Q: Which surface of the target, an acyl carrier protein from Planctomycetota, does this nanobody cover?

Target: MLADVNIEKEVTSIVAEVTELEESEIWEKRDADFFKDLEIDSLLALEILALIEKKFKIQIPEEKLVDITSLNATIEMTKSTIEGK

Starting nanobody: QVQLVESGGGLVQAGDSLRLSCAASGRTDDILLMAWFRQAPGKEREFVAAIIRSYGRTYYADSVRGRFTISKDNAKNTVNLRMNSLKSEDTAIYYCAAVERLGLKDKFAPEKFEYWGQGTQVTVSS

Here is the predicted structure of the unmutated complex.
């Protein structure tokens, strides 16, 4: 759906910005483990959550940090949070 | 533009407590994290503590963990540093700093921080 594509694009952009990698590289690695493969620790994961909250004007509880395990997982968490509002 | 103003520094004795405050003003909505740094004479600025504005998660340098507490009041756009059990090695100029993004490398390096206060002197005598 168009809304899902916008979420994918925006979350990919956020993760690319935080990791300082190109969006195409982040998308290519969309199933890669954030900690092991991209060196994203809990501080950076909270940065990603804060940026997602700002972009989509939603509130994401810190408990969702466990869902920040890959780009795809982050996209699905974001979709779920937006839809469950 | 963000402006940061520290207050609360002073001269205290070892074992005392002191509370620093940092007021942020201007376009503060985009601030991710606020932090305290310190610089002792002849040394480089070093990280002390940080707090994420949105989530309140805190981070501490090993040298202050358990003695210092960082806290925030988002309604007043302030960050506080409660310093307990002060030691002579805590003597330094303490700086408030803020950043909109940290990124992967050198997360608490002073070079990552875009906004800085003027500093407030803390002196701990024996």
């Amino acid at each position: 759906m168009l809304a899902d594509v916008n979420i994918e694009k925006e979350v990919t952009s956020i993760v690319a910005e935080v990791t300082e990698l190109e969006e195409s590289e982040i998308w290519e690695k969309r199933d890669a483990d954030f900690f092991k493969d991209l060196e994203i620790d809990s501080l950076l994961a909270l940065e990603i959550l804060a940026l997602i909250e700002k972009k989509f004007k939603i509130q994401i509880p810190e408990e969702k940090l466990v869902d920040i395990t890959s780009l795809n997982a982050t996209i699905e968490m974001t979709k779920s949070t937006i839809e469950g509002k | 533009q963000v402006q940061l103003v520290e207050s609360g520094g002073g001269l205290v004795q070892a074992g005392d407590s002191l509370r620093l405050s940092c007021a942020a003003s201007g376009r503060t909505d985009d601030i991710l994290l606020m932090a305290w740094f310190r610089q002792a004479p002849g040394k480089e600025r070093e990280f002390v503590a940080a707090i994420i504005r949105s989530y309140g998660r805190t981070y501490y340098a090993d040298s202050v963990r358990g003695r210092f507490t960082i806290s925030k009041d988002n309604a007043k756009n302030t960050v506080n540093l409660r310093m307990n059990s002060l030691k002579s090695e805590d003597t330094a100029i303490y700086y408030c700093a803020a950043v909109e993004r940290l990124g992967l490398k050198d997360k608490f390096a002073p070079e990552k921080f875009e906004y800085w206060g003027q500093g407030t002197q803390v002196t701990v005598s024996s």

A: It covers a mostly helical face where L43, L44, L46, L49 and A50 lie among charged residues, including E17, E20, D41, E47, E53, K54 and E62. Nanobody numbering is sequential along the chain. All structures and effects described here come from computational prediction, not measurement.

Q: The first mutant combines L33M and Y55R. In the binder, L33 in CDR1 grazes target L43, while Y55 in CDR2 lies against L46, L49, A50, E53 and E62, hydrogen bonding to E53 and the I60 backbone. What happens?

A: The pair is computed to be unfavorable, so the starting design remains the incumbent, the best so far. No reliable binding arrangement emerges. Arginine may suit the leucines less than a ring does, but either substitution could be responsible.

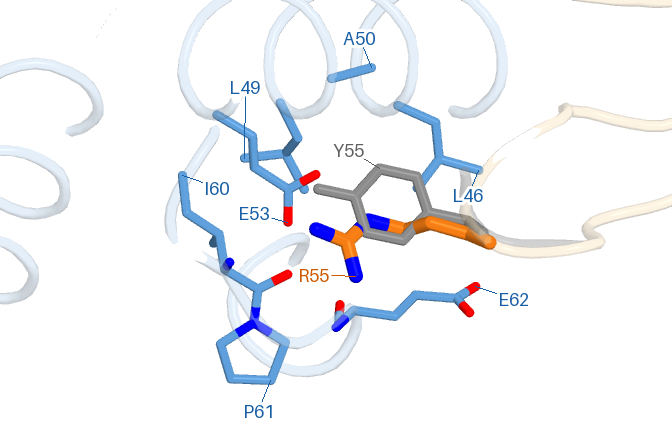
Y55R, laid onto the earlier design's pose near L46, E53 and E62, with the old side chain gray, the new one orange and target residues blue. Throughout, dashed lines are the polar contacts of just the one model drawn; some don't hold up in repeat predictions, and the text doesn't count them.

Q: What about L32F with K107R? Binder L32 in CDR1 touches E47, and K107 in CDR3 forms a salt bridge with D41 and meets L43 and L44.

A: Together they are computed to be strongly favorable, and this mutant becomes the incumbent. F32 reaches L43, L46 and A50 as well as E47, while R107 keeps D41 and L43. Binder G103 gains a backbone hydrogen bond to E47, though F108's packing and K112's salt bridge to E20 fade. The broad ring plausibly covers more hydrophobic surface, but this comparison cannot divide the credit.

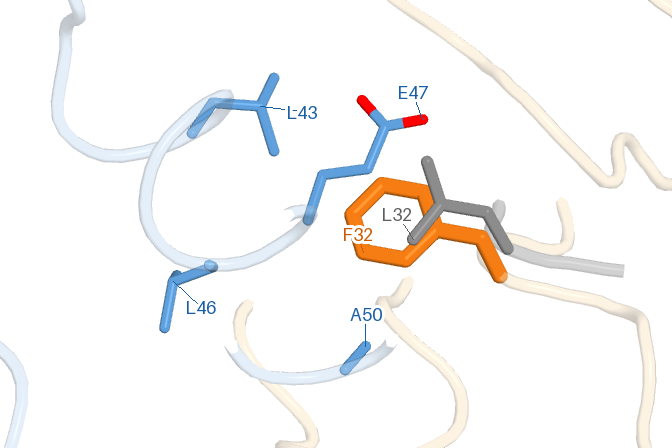
L32F beside target L43, L46, E47 and A50.

Q: Y55G removes the binder ring that lies over L46, L49, A50 and E62 and bonds to E53 and I60. How does it fare?

A: It is computed to be very unfavorable, with no dependable placement on the target. Glycine offers neither packing surface nor a hydroxyl, and it may also loosen the loop.

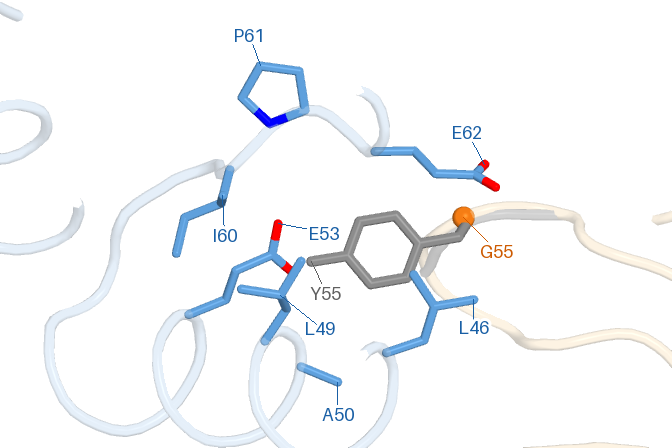
Y55G, laid onto the earlier design's pose near L46, L49, A50 and E53.

Q: And R107Y, replacing the binder arginine that pairs with D41 and touches L43?

A: The change is computed to be highly unfavorable. The mutant's position is uncertain, so its contacts cannot be read. Tyrosine lacks the positive charge that complements D41, which is a likely cost.

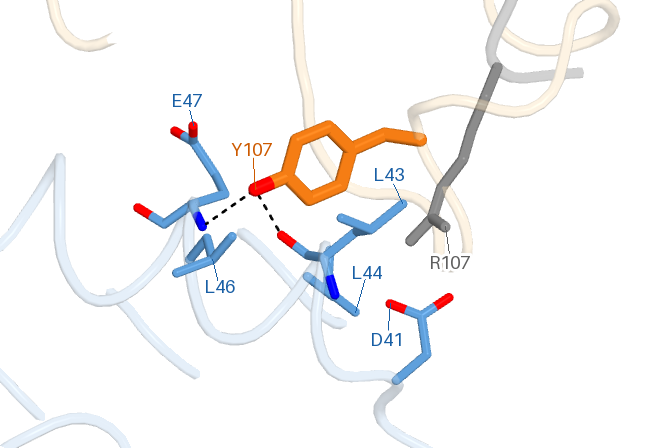
R107Y near target D41, L43 and L44.

Q: Binder F32 rests against L43, L46, E47 and A50. What does F32M do?

A: Methionine is computed to be unfavorable by a wide margin, and no trustworthy complex is predicted. Although hydrophobic, its flexible chain probably cannot replace a flat, rigid ring here.

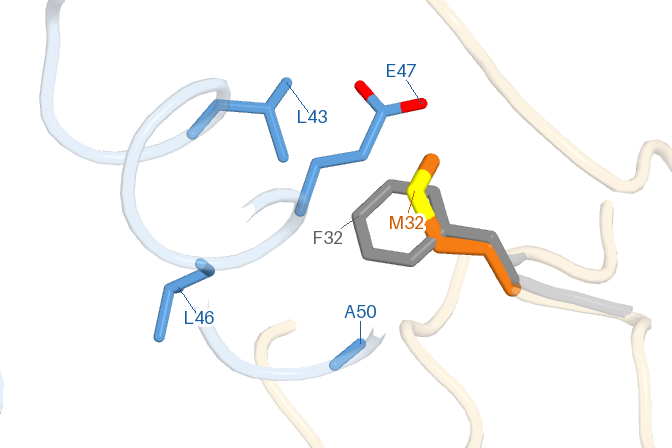
F32M, laid onto the earlier design's pose beside L43, L46, E47 and A50.

Q: How about I52L with Y59W in CDR2? Binder I52 contacts L43 and L46, and Y59 contacts L43.

A: This combination is computed to be strongly unfavorable. L52 retains only L46, W59 still meets L43, and binder L102 loses L43. The fit around that target leucine may depend on exact shape, though neither substitution is tested alone.

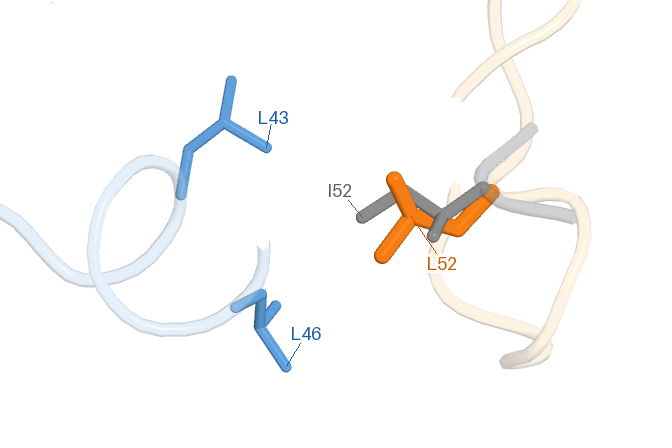
I52L beside target L43 and L46.

Q: Another mutant carries D30Y and F108Y. Binder D30 in CDR1 has a salt bridge with K54, and F108 in CDR3 only brushes L43. What is the result?

A: It is computed to be very unfavorable, and the nanobody has no convincing placement. Losing the charge opposite K54 could matter, as could the added hydroxyl at 108.

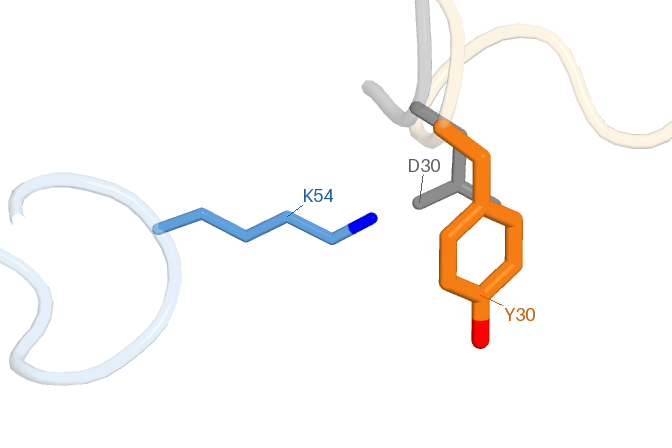
D30Y near target K54.

Q: What of Y55Q? The binder's tyrosine again starts against L46, L49, A50 and E62, bonded to E53 and I60.

A: Glutamine is computed to be sharply unfavorable. It keeps only the L46 contact. An amide can form hydrogen bonds, but apparently lacks the reach and breadth to reproduce the tyrosine's interactions.

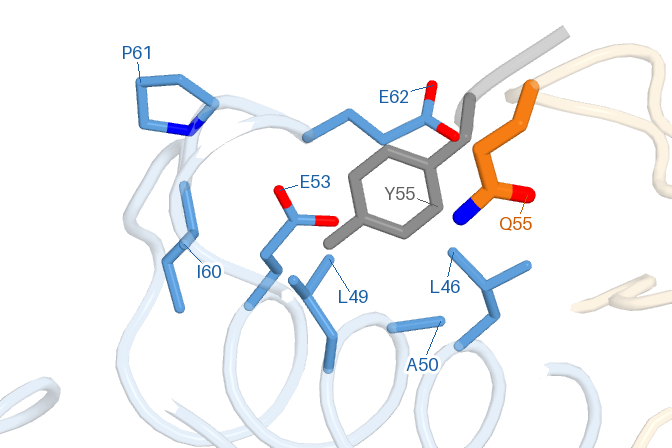
Y55Q near target L46, L49, E53 and I60.

Q: Suppose D30W accompanies E100H. Binder D30 pairs with K54, while E100 in CDR3 makes marginal contact with E47.

A: That mutant is computed to be unfavorable. W30 has a backbone-mediated hydrogen bond with K54 in place of the salt bridge, and H100 merely skims E47, L51 and K54. As with D30Y, the lost charge pair is a suspect, but a second substitution clouds the cause.

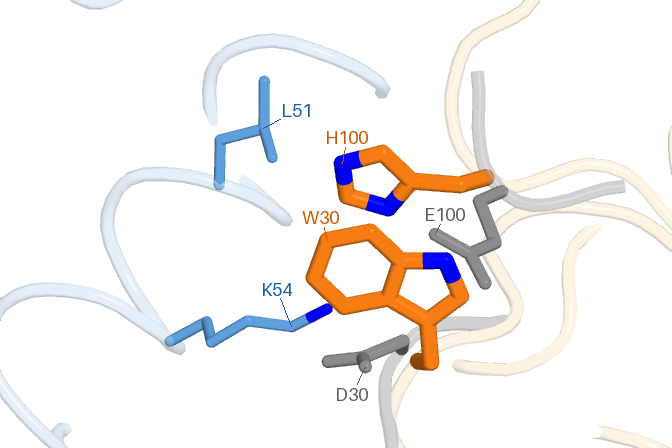
D30W and E100H near target L51 and K54.

Q: What follows from Y55H with L104M? Binder Y55 spans L46, L49, A50 and E62 and bonds to E53 and I60; L104 in CDR3 has no consistent contact in the incumbent.

A: The two are computed to be unfavorable. H55 keeps L46 and the E53 bond but loses the rest. M104 reaches T19, E39 and L44, and binder F108 regains L43. Those gains may not make up for the smaller ring at 55.

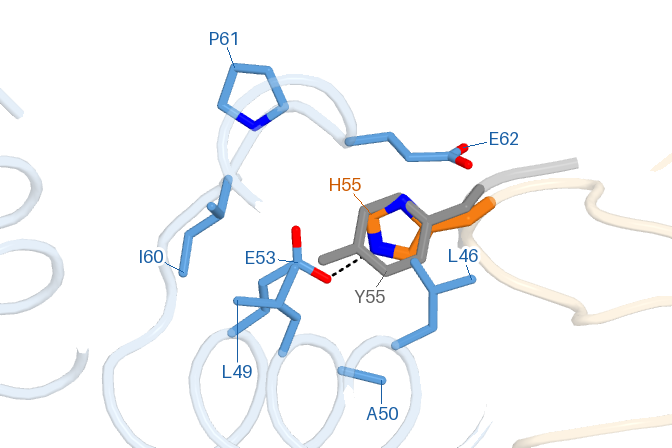
Y55H near target L46, L49, E53 and I60.

Q: Binder S54 in CDR2 just grazes E53. What is the effect of S54R?

A: Arginine is computed to be favorable and joins F32 and R107 in the new incumbent. It lies along E53, forms a salt bridge with it and hydrogen bonds to the I60 backbone, while Y55 gives up its own E53 bond. A long, positive side chain seems well matched to this acidic edge.

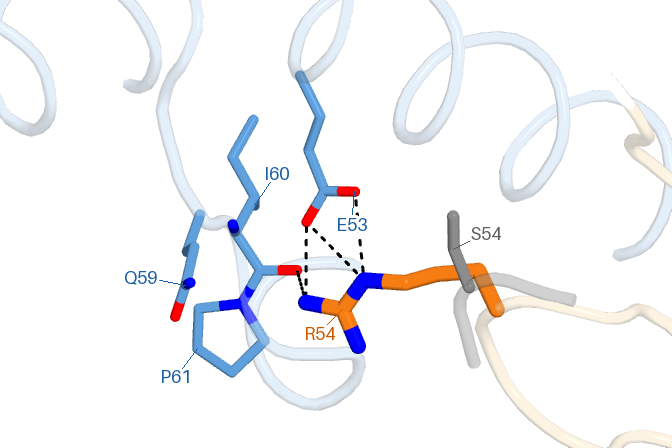
S54R near target E53, Q59, I60 and P61.

Q: What about F32L with Y55F? Binder F32 covers L43, L46, E47 and A50. Y55 now touches L46, L49 and E62 and bonds to the I60 backbone.

A: Combined, they are computed to be heavily unfavorable. L32 keeps only E47. F55 contacts L46, L49, A50 and E62 but has no hydroxyl for I60. Elsewhere in the binder, I52 loses L46 and R101 loses L51, while L104 gains T19. Both reduced packing and the missing hydrogen bond could contribute.

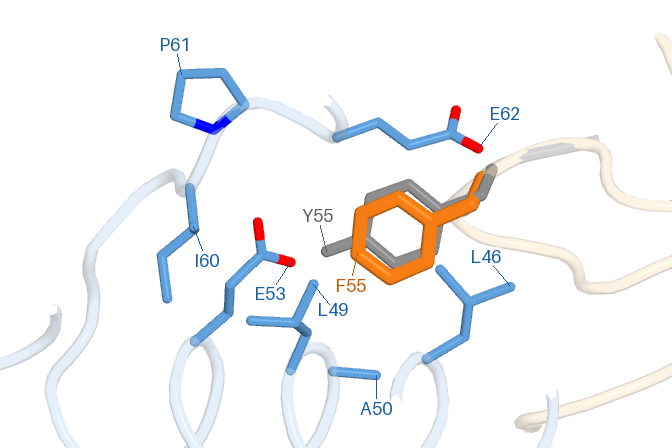
Y55F near target L46, L49, A50, I60 and E62.

Q: In CDR3, binder R101 forms a salt bridge with E17 and touches L51, and L104 touches L44. How do R101I and L104I fare together?

A: They are computed to be favorable, and both enter the incumbent. I101 only skirts E17, V18, E47 and L51. I104 nestles against T19, E20 and L44, with a backbone-to-backbone hydrogen bond to V18. Binder K105 gains a backbone bond to E20 and K112 recovers its salt bridge there, though L102 loses L43. The loop seems to settle better despite the lost E17 pairing, but neither substitution can claim that alone.

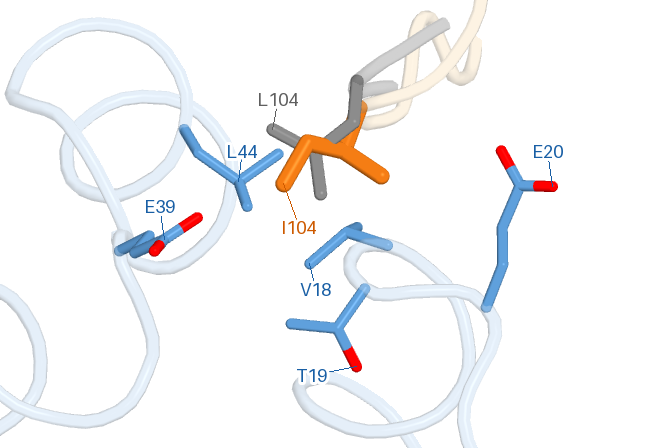
L104I near target V18, T19, E20 and L44.

Q: Binder L102 in CDR3 hydrogen bonds to E47 through its backbone. What does L102T bring?

A: The effect is computed to be strongly unfavorable. T102 keeps that bond and adds another to E47, and I101 gains L51, yet Y55 loses L49 and its I60 bond. The local contacts do not explain the penalty; leucine may help maintain the loop's shape or the nanobody's seating.

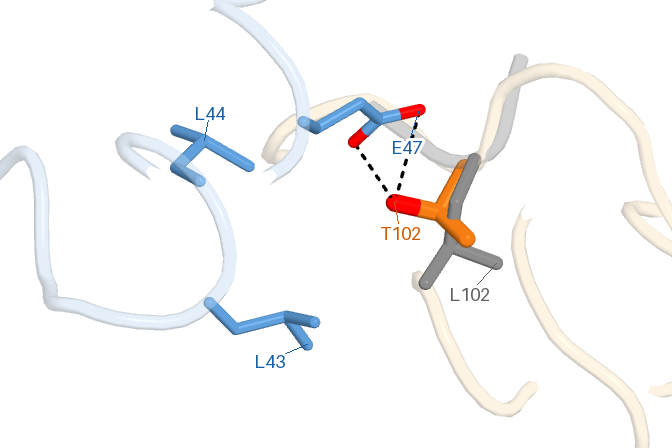
L102T near target L43, L44 and E47.

Q: And F32L by itself, replacing the binder ring against L43, L46, E47 and A50?

A: Returning to leucine is computed to be unfavorable. Only E47 stays in contact with it, although I104 gains a backbone bond to E20. This isolates a benefit of phenylalanine, probably its wider hydrophobic coverage.

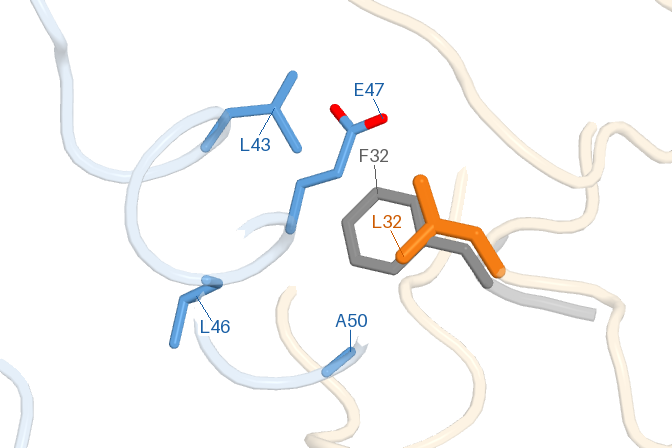
F32L beside target L43, L46, E47 and A50.

Q: What happens with R54S and R107Y? Binder R54 pairs with E53 and bonds to I60, and R107 pairs with D41 and touches L43.

A: This mutant is computed to be very unfavorable. S54 hardly reaches A50 or E53, while Y107 contacts L43 and hydrogen bonds to D41. Binder Y55 regains its E53 bond and L102 regains L43, but I104 loses T19 and K105 loses E20. Neutral hydroxyls seem poor replacements for the salt bridges, consistent with the single substitutions at both positions.

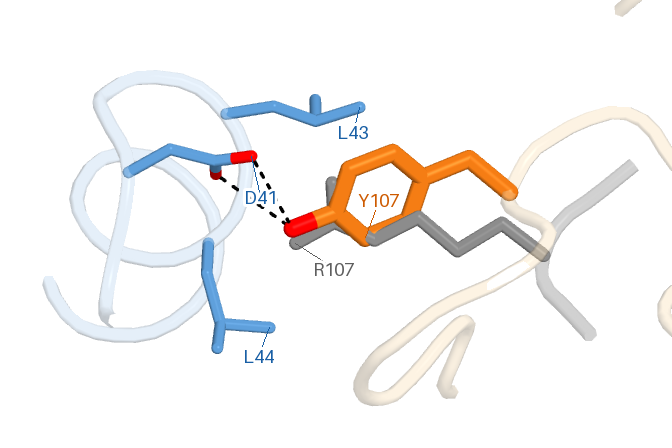
R107Y near target D41, L43 and L44.

Q: Which design is best overall?

A: The incumbent carrying L32F, S54R, R101I, L104I and K107R is computed to be far more favorable than the start, with a confidently predicted interface.

Final nanobody: QVQLVESGGGLVQAGDSLRLSCAASGRTDDIFLMAWFRQAPGKEREFVAAIIRRYGRTYYADSVRGRFTISKDNAKNTVNLRMNSLKSEDTAIYYCAAVEILGIKDRFAPEKFEYWGQGTQVTVSS

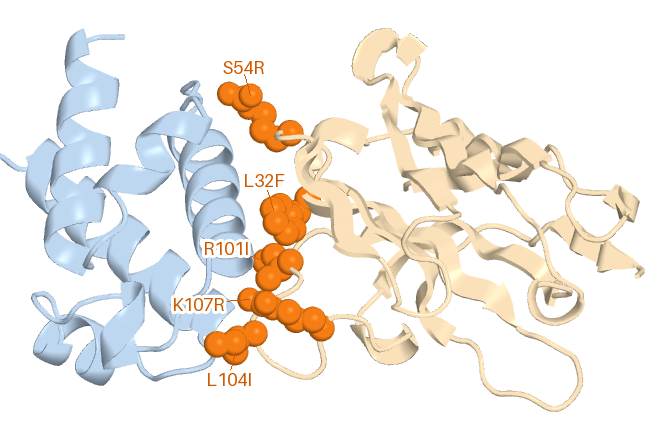
The final complex, with the target pale blue, the binder pale orange and side chains that differ from the start as orange spheres.

Q: What does this target want from a binder?

A: The predictions favor aromatic cover for its hydrophobic center: binder F32 over L43, L46 and A50, and Y55 over L46 and L49, with its hydroxyl reaching the I60 backbone. Binder I52 and Y59 complete the packing around L43.

Around that center, they favor complementary charges, with the best support for binder R54 opposite E53 and a positive residue at 107 opposite D41. The modelled complex also pairs binder D30 with K54, R57 with E62 and K112 with E20. In CDR3, they favor keeping L102 and taking I101 and I104 together, with the loop's backbone bonding to E47, V18 and E20.

They argue against leucine or methionine at 32, glycine or glutamine at 55, threonine at 102 and tyrosine at 107. Bulky aromatics at 30 and the other replacements at 55 also fare poorly, though only in combinations. An added hydrogen bond is no assurance of stronger predicted binding when packing or charge pairing is lost.